Designing a Minibinder for a Lachnoanaerobaculum AAA+ ATPase Domain

How can a small helical protein grip a surface where charged side chains sit beside greasy ones and helices give way to loops? Burying nonpolar groups is favorable, but polar groups stripped of water need new partners. That is the problem posed by this site on an AAA+ ATPase domain-containing protein from Lachnoanaerobaculum.

Target sequence, possibly one domain of the protein: MKSTDIIDCKSDCETYIQFNLIKIKKNSKSIEIKNMKKLSEFIQKEKNGRITICGENGSGKSTILAVLKEKLGDDAYLFSQYLNLYFDGSDSDSKSSGEEVVIKLENILNKVYVKYLLLDEWDANLDKHNISILSSKIDDVAKHKLIIEVRHRNNK

Starting binder, 66 residues in a two-helix design: QILVLPEFDEDNPTENELAKRFLEGRRLARRALRKNAGDPAAQREIRRRNHAYLQRIIAAMDRVAQ

Computed backbone of the complex, before any changes:
């Protein structure tokens, strides 16, 4: 009998990045990026804008953000309802409520001073109205900093 | 034995194999930090080892990219 925690393979098994299954857009215009090196080079040349990473679940979208955070270091801020909760010393399965996400994301958009803002599935637990409001605020911030987002909804 | 990080093939890795090791390294480090909550020296060493490991993986990703 092991005293260690049971690890849910589904939640921890995001294992690789499939760029052939991923679409990347800047300001709603598609760009062709073949690997992490090219993505990182593209991102580091851009001063501002909104980059959206789309793809099916399991394609590695959130892995891209985690690698970018590690490459960019203190120049980047990673907002993730899942990664940040786990890393802040909590094992709980609890997620931020929709109201908490709106408050936290608005605070980050207005007050976090970084070159790169990395947003991981910020829309996952939000209704359509809040998604529209926050997306508009993200567009406003994107005029002055580079935002890289992974969306929960693959078609938008 | 405070943090055991998986070995990876540095000679012929693929970017996807490196991404897998990246994610596993982060997961193992988070677990080790939790097990050593309240031990600041252990937590500093875990973060140091994890950072070094992830930087090796990132450097390998850059080398294998075209």

Nothing here has been tested at the bench, and all structures and binding effects come from computation. Each variant is made from, and compared with, the best design so far, called the parent. Substitutions are always in the binder.

Variant 1. What happens with arginine in place of His51, on the second helix? Result: Computed binding stays about level, and the parent is kept. His51 hydrogen-bonds to the target's Glu70. Arginine could in principle pair with that carboxylate, but the variant cannot be placed on the target with confidence, so there is no evidence that it does.

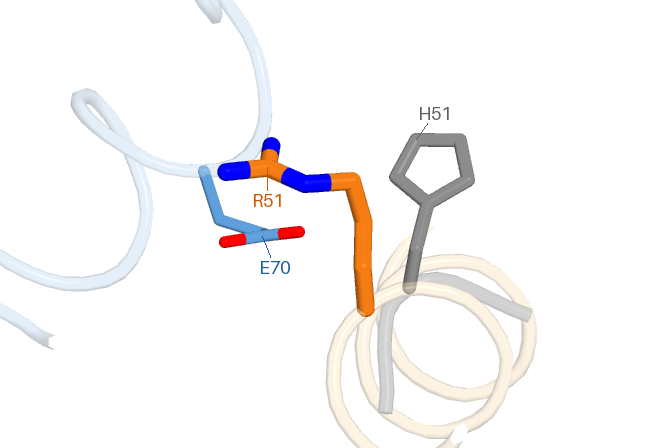
Arginine in place of His51 near the target's Glu70, with the old side chain gray, the new one orange and target residues blue. Here and below, any dashes link polar atoms that lie close in one sampled model; a bond that most other predictions lack is treated as absent in the text.

Variant 2. What comes of methionine in place of Phe22, on the first helix, and valine in place of Ile58, on the second? Result: The pair is predicted to weaken binding and is dropped. Phe22 rests on the target's Ala66, Val67 and Glu70, and Ile58 on its Val67, Glu70 and Lys71. No reliable pose emerges, though trading a flat ring for a flexible chain while shortening a neighbor could loosen this shared patch.

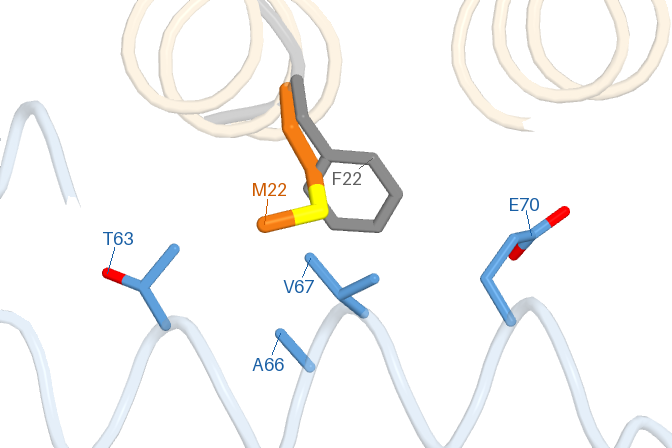
Methionine in place of Phe22, overlaid on the parent's pose, with the target's Thr63, Ala66, Val67 and Glu70.

Variant 3. How does the binder fare with glutamate in place of Asn16 and aspartate in place of Arg31, both on the first helix? Result: Predicted binding hardly changes, so the parent stays. The pose shifts, but Glu16 lies against the target's Tyr16 as asparagine does, and position 31 has no lasting contact either way. Neither new acid finds a charged partner.

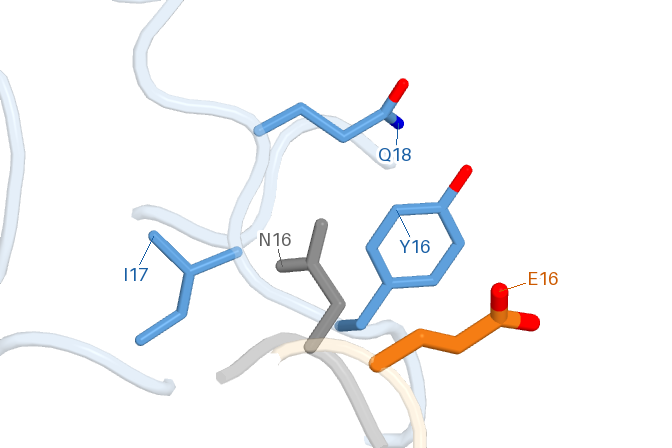
Glutamate in place of Asn16, with the target's Tyr16, Ile17 and Gln18.

Variant 4. What about methionine in place of both Phe22 and Gln55? Result: Computed binding goes down, and neither substitution is kept. Gln55, on the second helix, hydrogen-bonds to the target's Glu70, which methionine cannot do, and the ring beside that glutamate disappears too. With the pose uncertain and two changes made, the cost cannot be assigned to either.

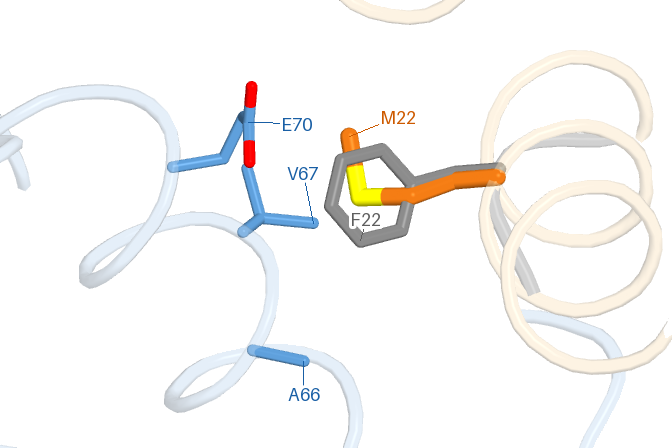
Methionine in place of Phe22, superimposed on the parent's pose, with the target's Ala66, Val67 and Glu70.

Variant 5. What does tyrosine do in place of Leu54, on the second helix? Result: It is expected to hurt binding, and leucine stays. Leu54 leans on the target's Glu70, which several other binder side chains also surround. A long, rigid ring may not fit there, although the modelled complex is too uncertain to show a clash.

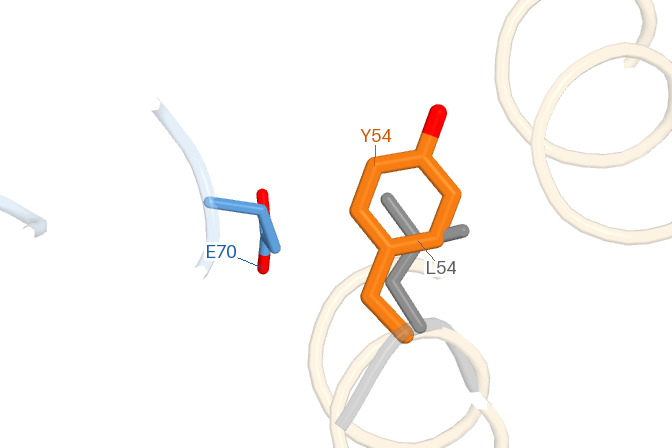
Tyrosine in place of Leu54, laid onto the parent's pose, beside the target's Glu70.

Variant 6. What follows from tyrosine in place of Gln55 and threonine in place of Asp62? Result: Together they are predicted to weaken binding and are set aside. In the parent's second helix, Gln55 bonds to the target's Glu70 and Asp62 forms a salt bridge with its Lys71. Threonine has no charge, and tyrosine would put a hydrogen-bond donor elsewhere. Either could matter, but no dependable pose is available to check.

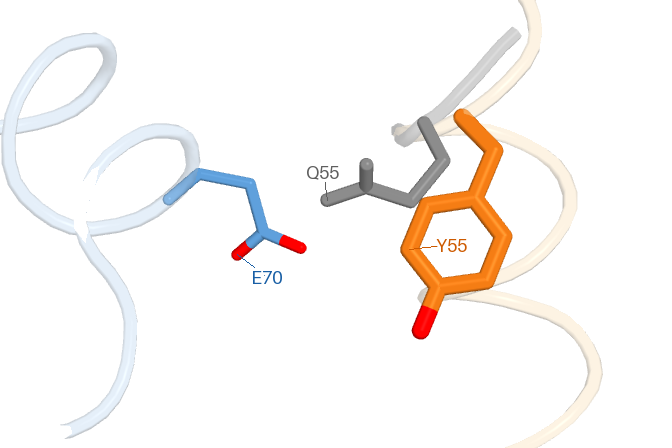
Tyrosine in place of Gln55, overlaid on the parent's pose, near the target's Glu70.

Variant 7. What is the effect of threonine in place of Ile58? Result: Computed binding is much the same, and the parent remains. Isoleucine touches the target's Val67, Glu70 and Lys71, whereas the smaller, more polar threonine touches only Lys71. Both branch close to the backbone, which may preserve enough of the fit.

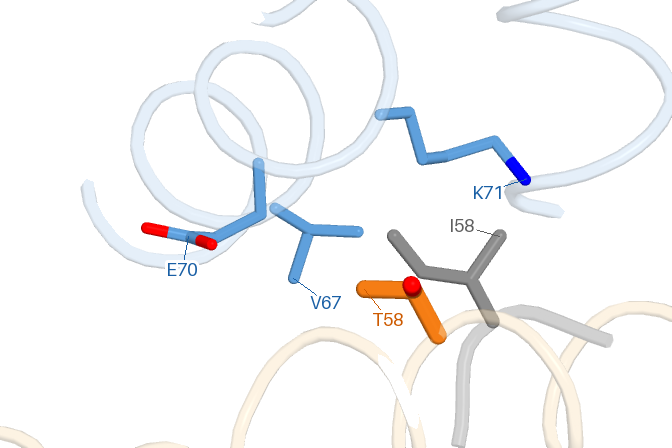
Threonine in place of Ile58, with the target's Val67, Glu70 and Lys71.

Variant 8. And tryptophan in place of Ile58? Result: Computed binding goes down, so isoleucine is retained. Its contacts with the target's Val67, Glu70 and Lys71 give way to a complex with no clear arrangement. A plausible reading is that a space suited to isoleucine or threonine cannot hold a double ring.

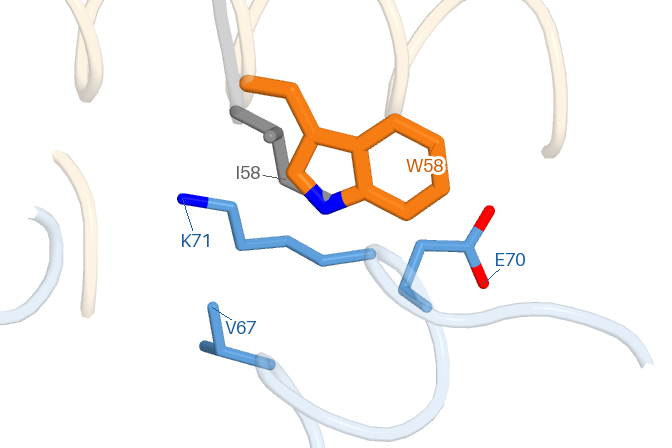
Tryptophan in place of Ile58, superimposed on the parent's pose, with the target's Val67, Glu70 and Lys71.

Variant 9. What happens with tyrosine in place of Asp62? Result: This substitution is expected to hurt binding and is not carried forward. It removes the charge that pairs with the target's Lys71, and the pose becomes doubtful. Both variants lacking this aspartate fare worse, which suggests that the salt bridge matters, though tyrosine's bulk may contribute.

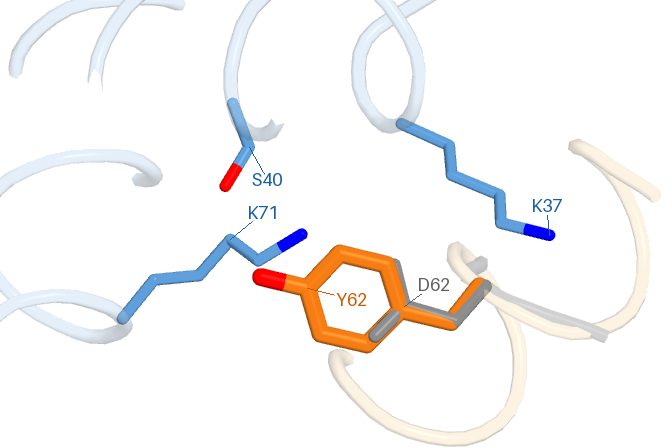
Tyrosine in place of Asp62, laid onto the parent's pose, with the target's Lys37, Ser40 and Lys71.

Variant 10. What comes of valine in place of Ala19 and tryptophan in place of Phe22? Result: The combination is predicted to weaken binding and is discarded. On the first helix, Ala19 meets the target's Tyr16 and Ile17, while Phe22 covers its Ala66, Val67 and Glu70. Both replacements add bulk and could crowd the interface, but without a trustworthy pose neither can be singled out.

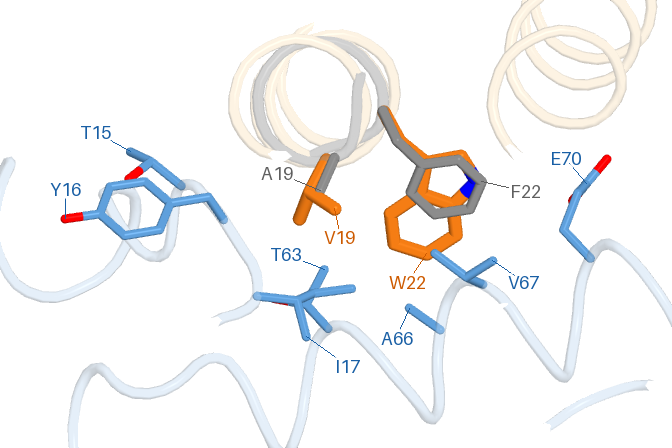
Valine in place of Ala19 and tryptophan in place of Phe22, overlaid on the parent's pose, with target residues including Tyr16, Ile17, Ala66 and Val67.

Variant 11. How does the binder fare with glycine in place of both Glu15 and Ile58? Result: Computed binding goes down, and the parent stands. Glu15, on the first helix, touches the target's Asn35 and Met36 and hydrogen-bonds to the Met36 backbone. Glycine removes that side chain along with Ile58's packing, and it tends to destabilize helices. Any of these could contribute, and the binder's placement is unresolved.

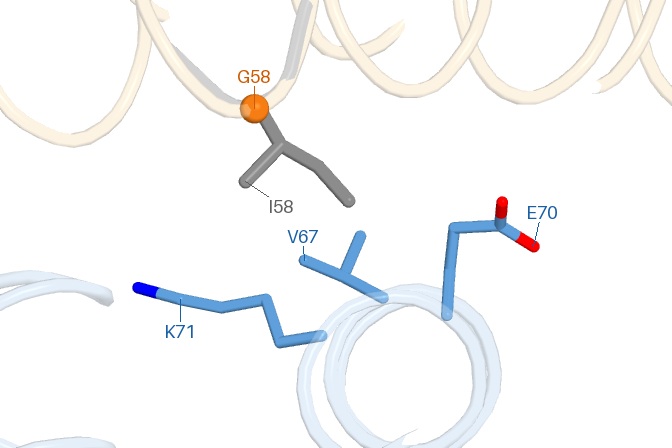
Glycine in place of Ile58, superimposed on the parent's pose, with the target's Val67, Glu70 and Lys71.

Variant 12. What about isoleucine in place of Ala19 and glutamate in place of Arg47? Result: The pair is predicted to strengthen binding greatly, and this variant becomes the parent. Ala19 touches the target's Tyr16 and Ile17, while Ile19 settles on Ile17, perhaps burying more nonpolar surface. On the second helix, Arg47 only grazes the target's Phe87, and Glu47 has no steady partner here. The binder's Ala65 also leaves the target's Lys37. These contacts do not fully explain so large a gain, and the credit cannot be divided.

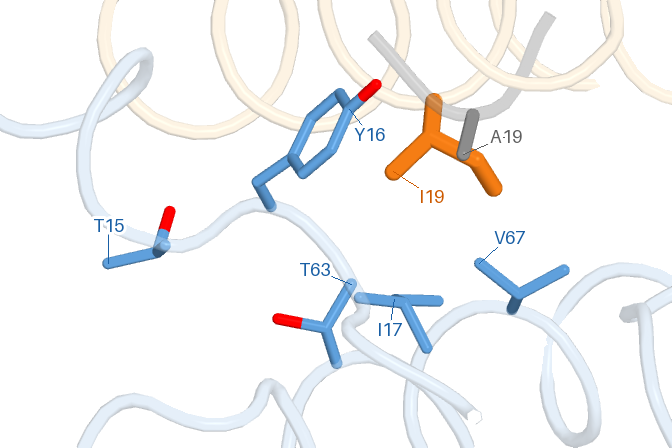
Isoleucine in place of Ala19, with the target's Thr15, Tyr16, Ile17, Thr63 and Val67.

Variant 13. What does leucine do in place of Asn50, on the second helix? Result: It is expected to help binding, and it joins Ile19 and Glu47 in the new parent. Asparagine makes no consistent contact, whereas leucine meets the target's Leu85, a natural nonpolar pairing. The binder's Arg26 also gains a hydrogen bond to the backbone of the target's Leu83, while binder residues Leu33 and Gln43 reach target Leu85 and Tyr86, respectively. The gain may come from better seating along this whole loop.

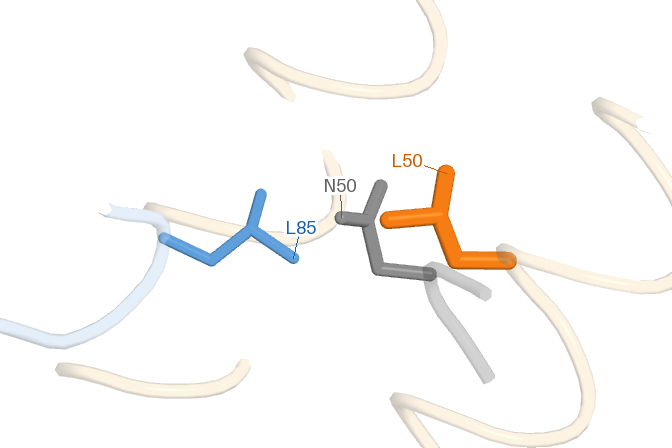
Leucine in place of Asn50, beside the target's Leu85.

Variant 14. What is the effect of serine in place of Glu15? Result: Computed binding goes down sharply, so glutamate stays. Serine keeps neither the packing on the target's Asn35 and Met36 nor the bond to the Met36 backbone, presumably because it is too short. The pose also moves, and the binder's Gln43 parts from the target's Tyr86.

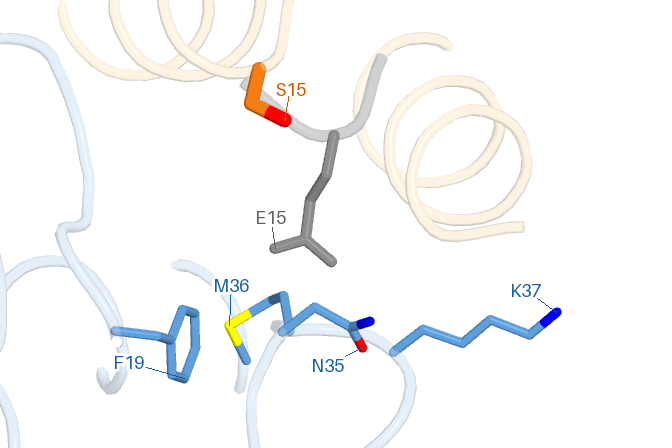
Serine in place of Glu15, with the target's Phe19, Asn35, Met36 and Lys37.

Variant 15. What happens with isoleucine in place of Arg26, on the first helix? Result: It is predicted to weaken binding severely and is rejected. Arginine lies against the target's Ala66 and bonds to its Leu83 backbone, while isoleucine merely brushes its Tyr86. The binder's Glu15 and Gln43 lose their packing as well. A long side chain with a hydrogen-bond donor at its tip seems to help position the binder.

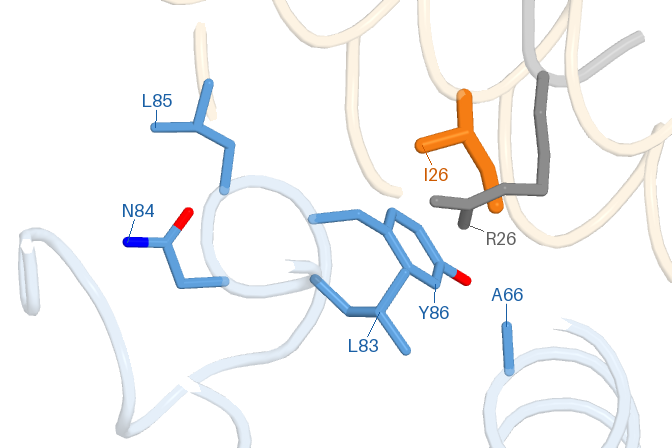
Isoleucine in place of Arg26, with the target's Ala66, Leu83, Asn84, Leu85 and Tyr86.

Variant 16. What follows from valine in place of Phe22 and tyrosine in place of Arg26? Result: The two are expected to hurt binding badly, and the parent is unchanged. Val22 touches the target's Thr63 instead of Ala66, Val67 and Glu70. Tyr26 contacts the target's Ala66, Leu83 and Leu85 but lacks arginine's backbone bond. The pose shifts, and the binder's Ile19 and Leu23 lose the target's Ile17 and Thr63, respectively. The new packing apparently cannot offset these losses.

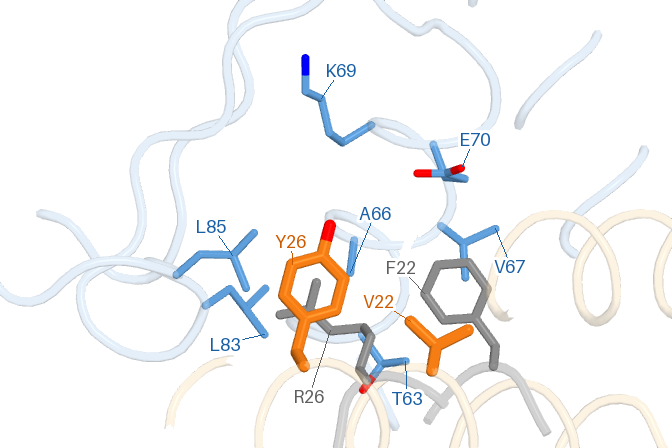
Valine in place of Phe22 and tyrosine in place of Arg26, with target residues including Thr63, Ala66, Leu83 and Leu85.

Variant 17. What about leucine in place of Ile19? Result: Predicted binding holds roughly steady, and isoleucine is kept. In the current parent Ile19 touches the target's Tyr16 and Ile17, and the similarly sized leucine does likewise. The binder's Glu15 loses its contacts with the target's Asn35 and Met36, while the binder's Asn16 gains a bond to the backbone of target Tyr16. That gain may compensate, or Glu15 may matter for more than those contacts.

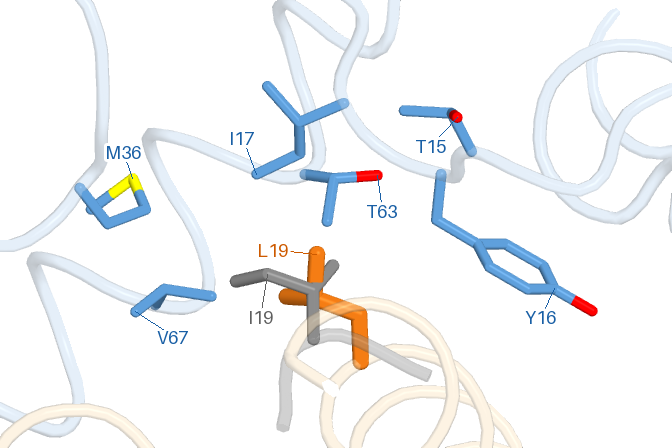
Leucine in place of Ile19, with target residues including Tyr16, Ile17 and Met36.

Variant 18. What comes of aspartate in place of Glu47? Result: Computed binding barely moves, and the parent stays. Glu47 now touches and hydrogen-bonds to the target's Tyr86, whereas the shorter aspartate finds no stable contact. The binder's Gln43 and Leu50 also lose the target's Tyr86 and Leu85, respectively. The contacts do not explain why this costs so little, and they caution against treating any one of these pairings as essential.

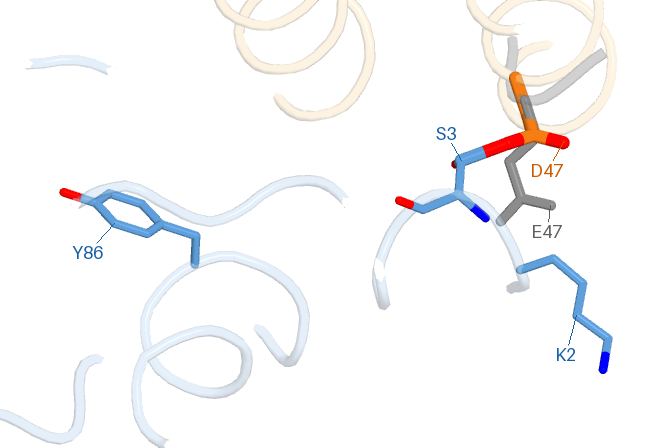
Aspartate in place of Glu47, with the target's Lys2, Ser3 and Tyr86.

The best design overall is variant 13, carrying Ile19, Glu47 and Leu50. Its interface is modelled with confidence, and it is predicted to bind far better than the starting design.

Final sequence: QILVLPEFDEDNPTENELIKRFLEGRRLARRALRKNAGDPAAQREIERRLHAYLQRIIAAMDRVAQ

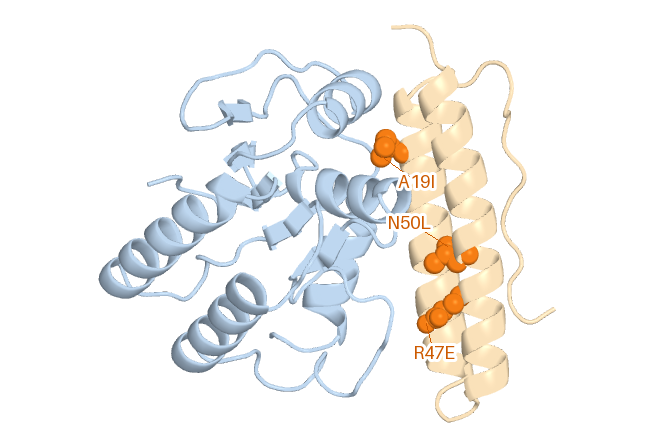
The final complex, with the target pale blue, the binder pale orange and side chains that differ from the start as orange spheres.

What does this target want from a binder? Along the target helix bearing Ala66, Val67, Glu70 and Lys71, the predictions favor close nonpolar packing from the binder's Phe22, Leu54 and Ile58, with threonine tolerated at 58. Beside them, the binder's His51 and Gln55 hydrogen-bond to the target's Glu70, and its Asp62 balances the target's Lys71.

Against the target's loops, the predictions favor long polar side chains that reach the backbone: binder Glu15 to target Met36, and binder Arg26 to target Leu83. They also favor leucine at binder position 50, facing the target's Leu85. Isoleucine or leucine suits position 19, over the target's Tyr16 and Ile17, and either acid serves at 47, though the benefits of these two positions are never separated.

The predictions argue against shortening the binder's Glu15, replacing Arg26 with a hydrophobic residue, or putting large aromatic rings at 54, 58 or 62. Every variant that replaces Phe22 also fares worse, although always alongside a second substitution.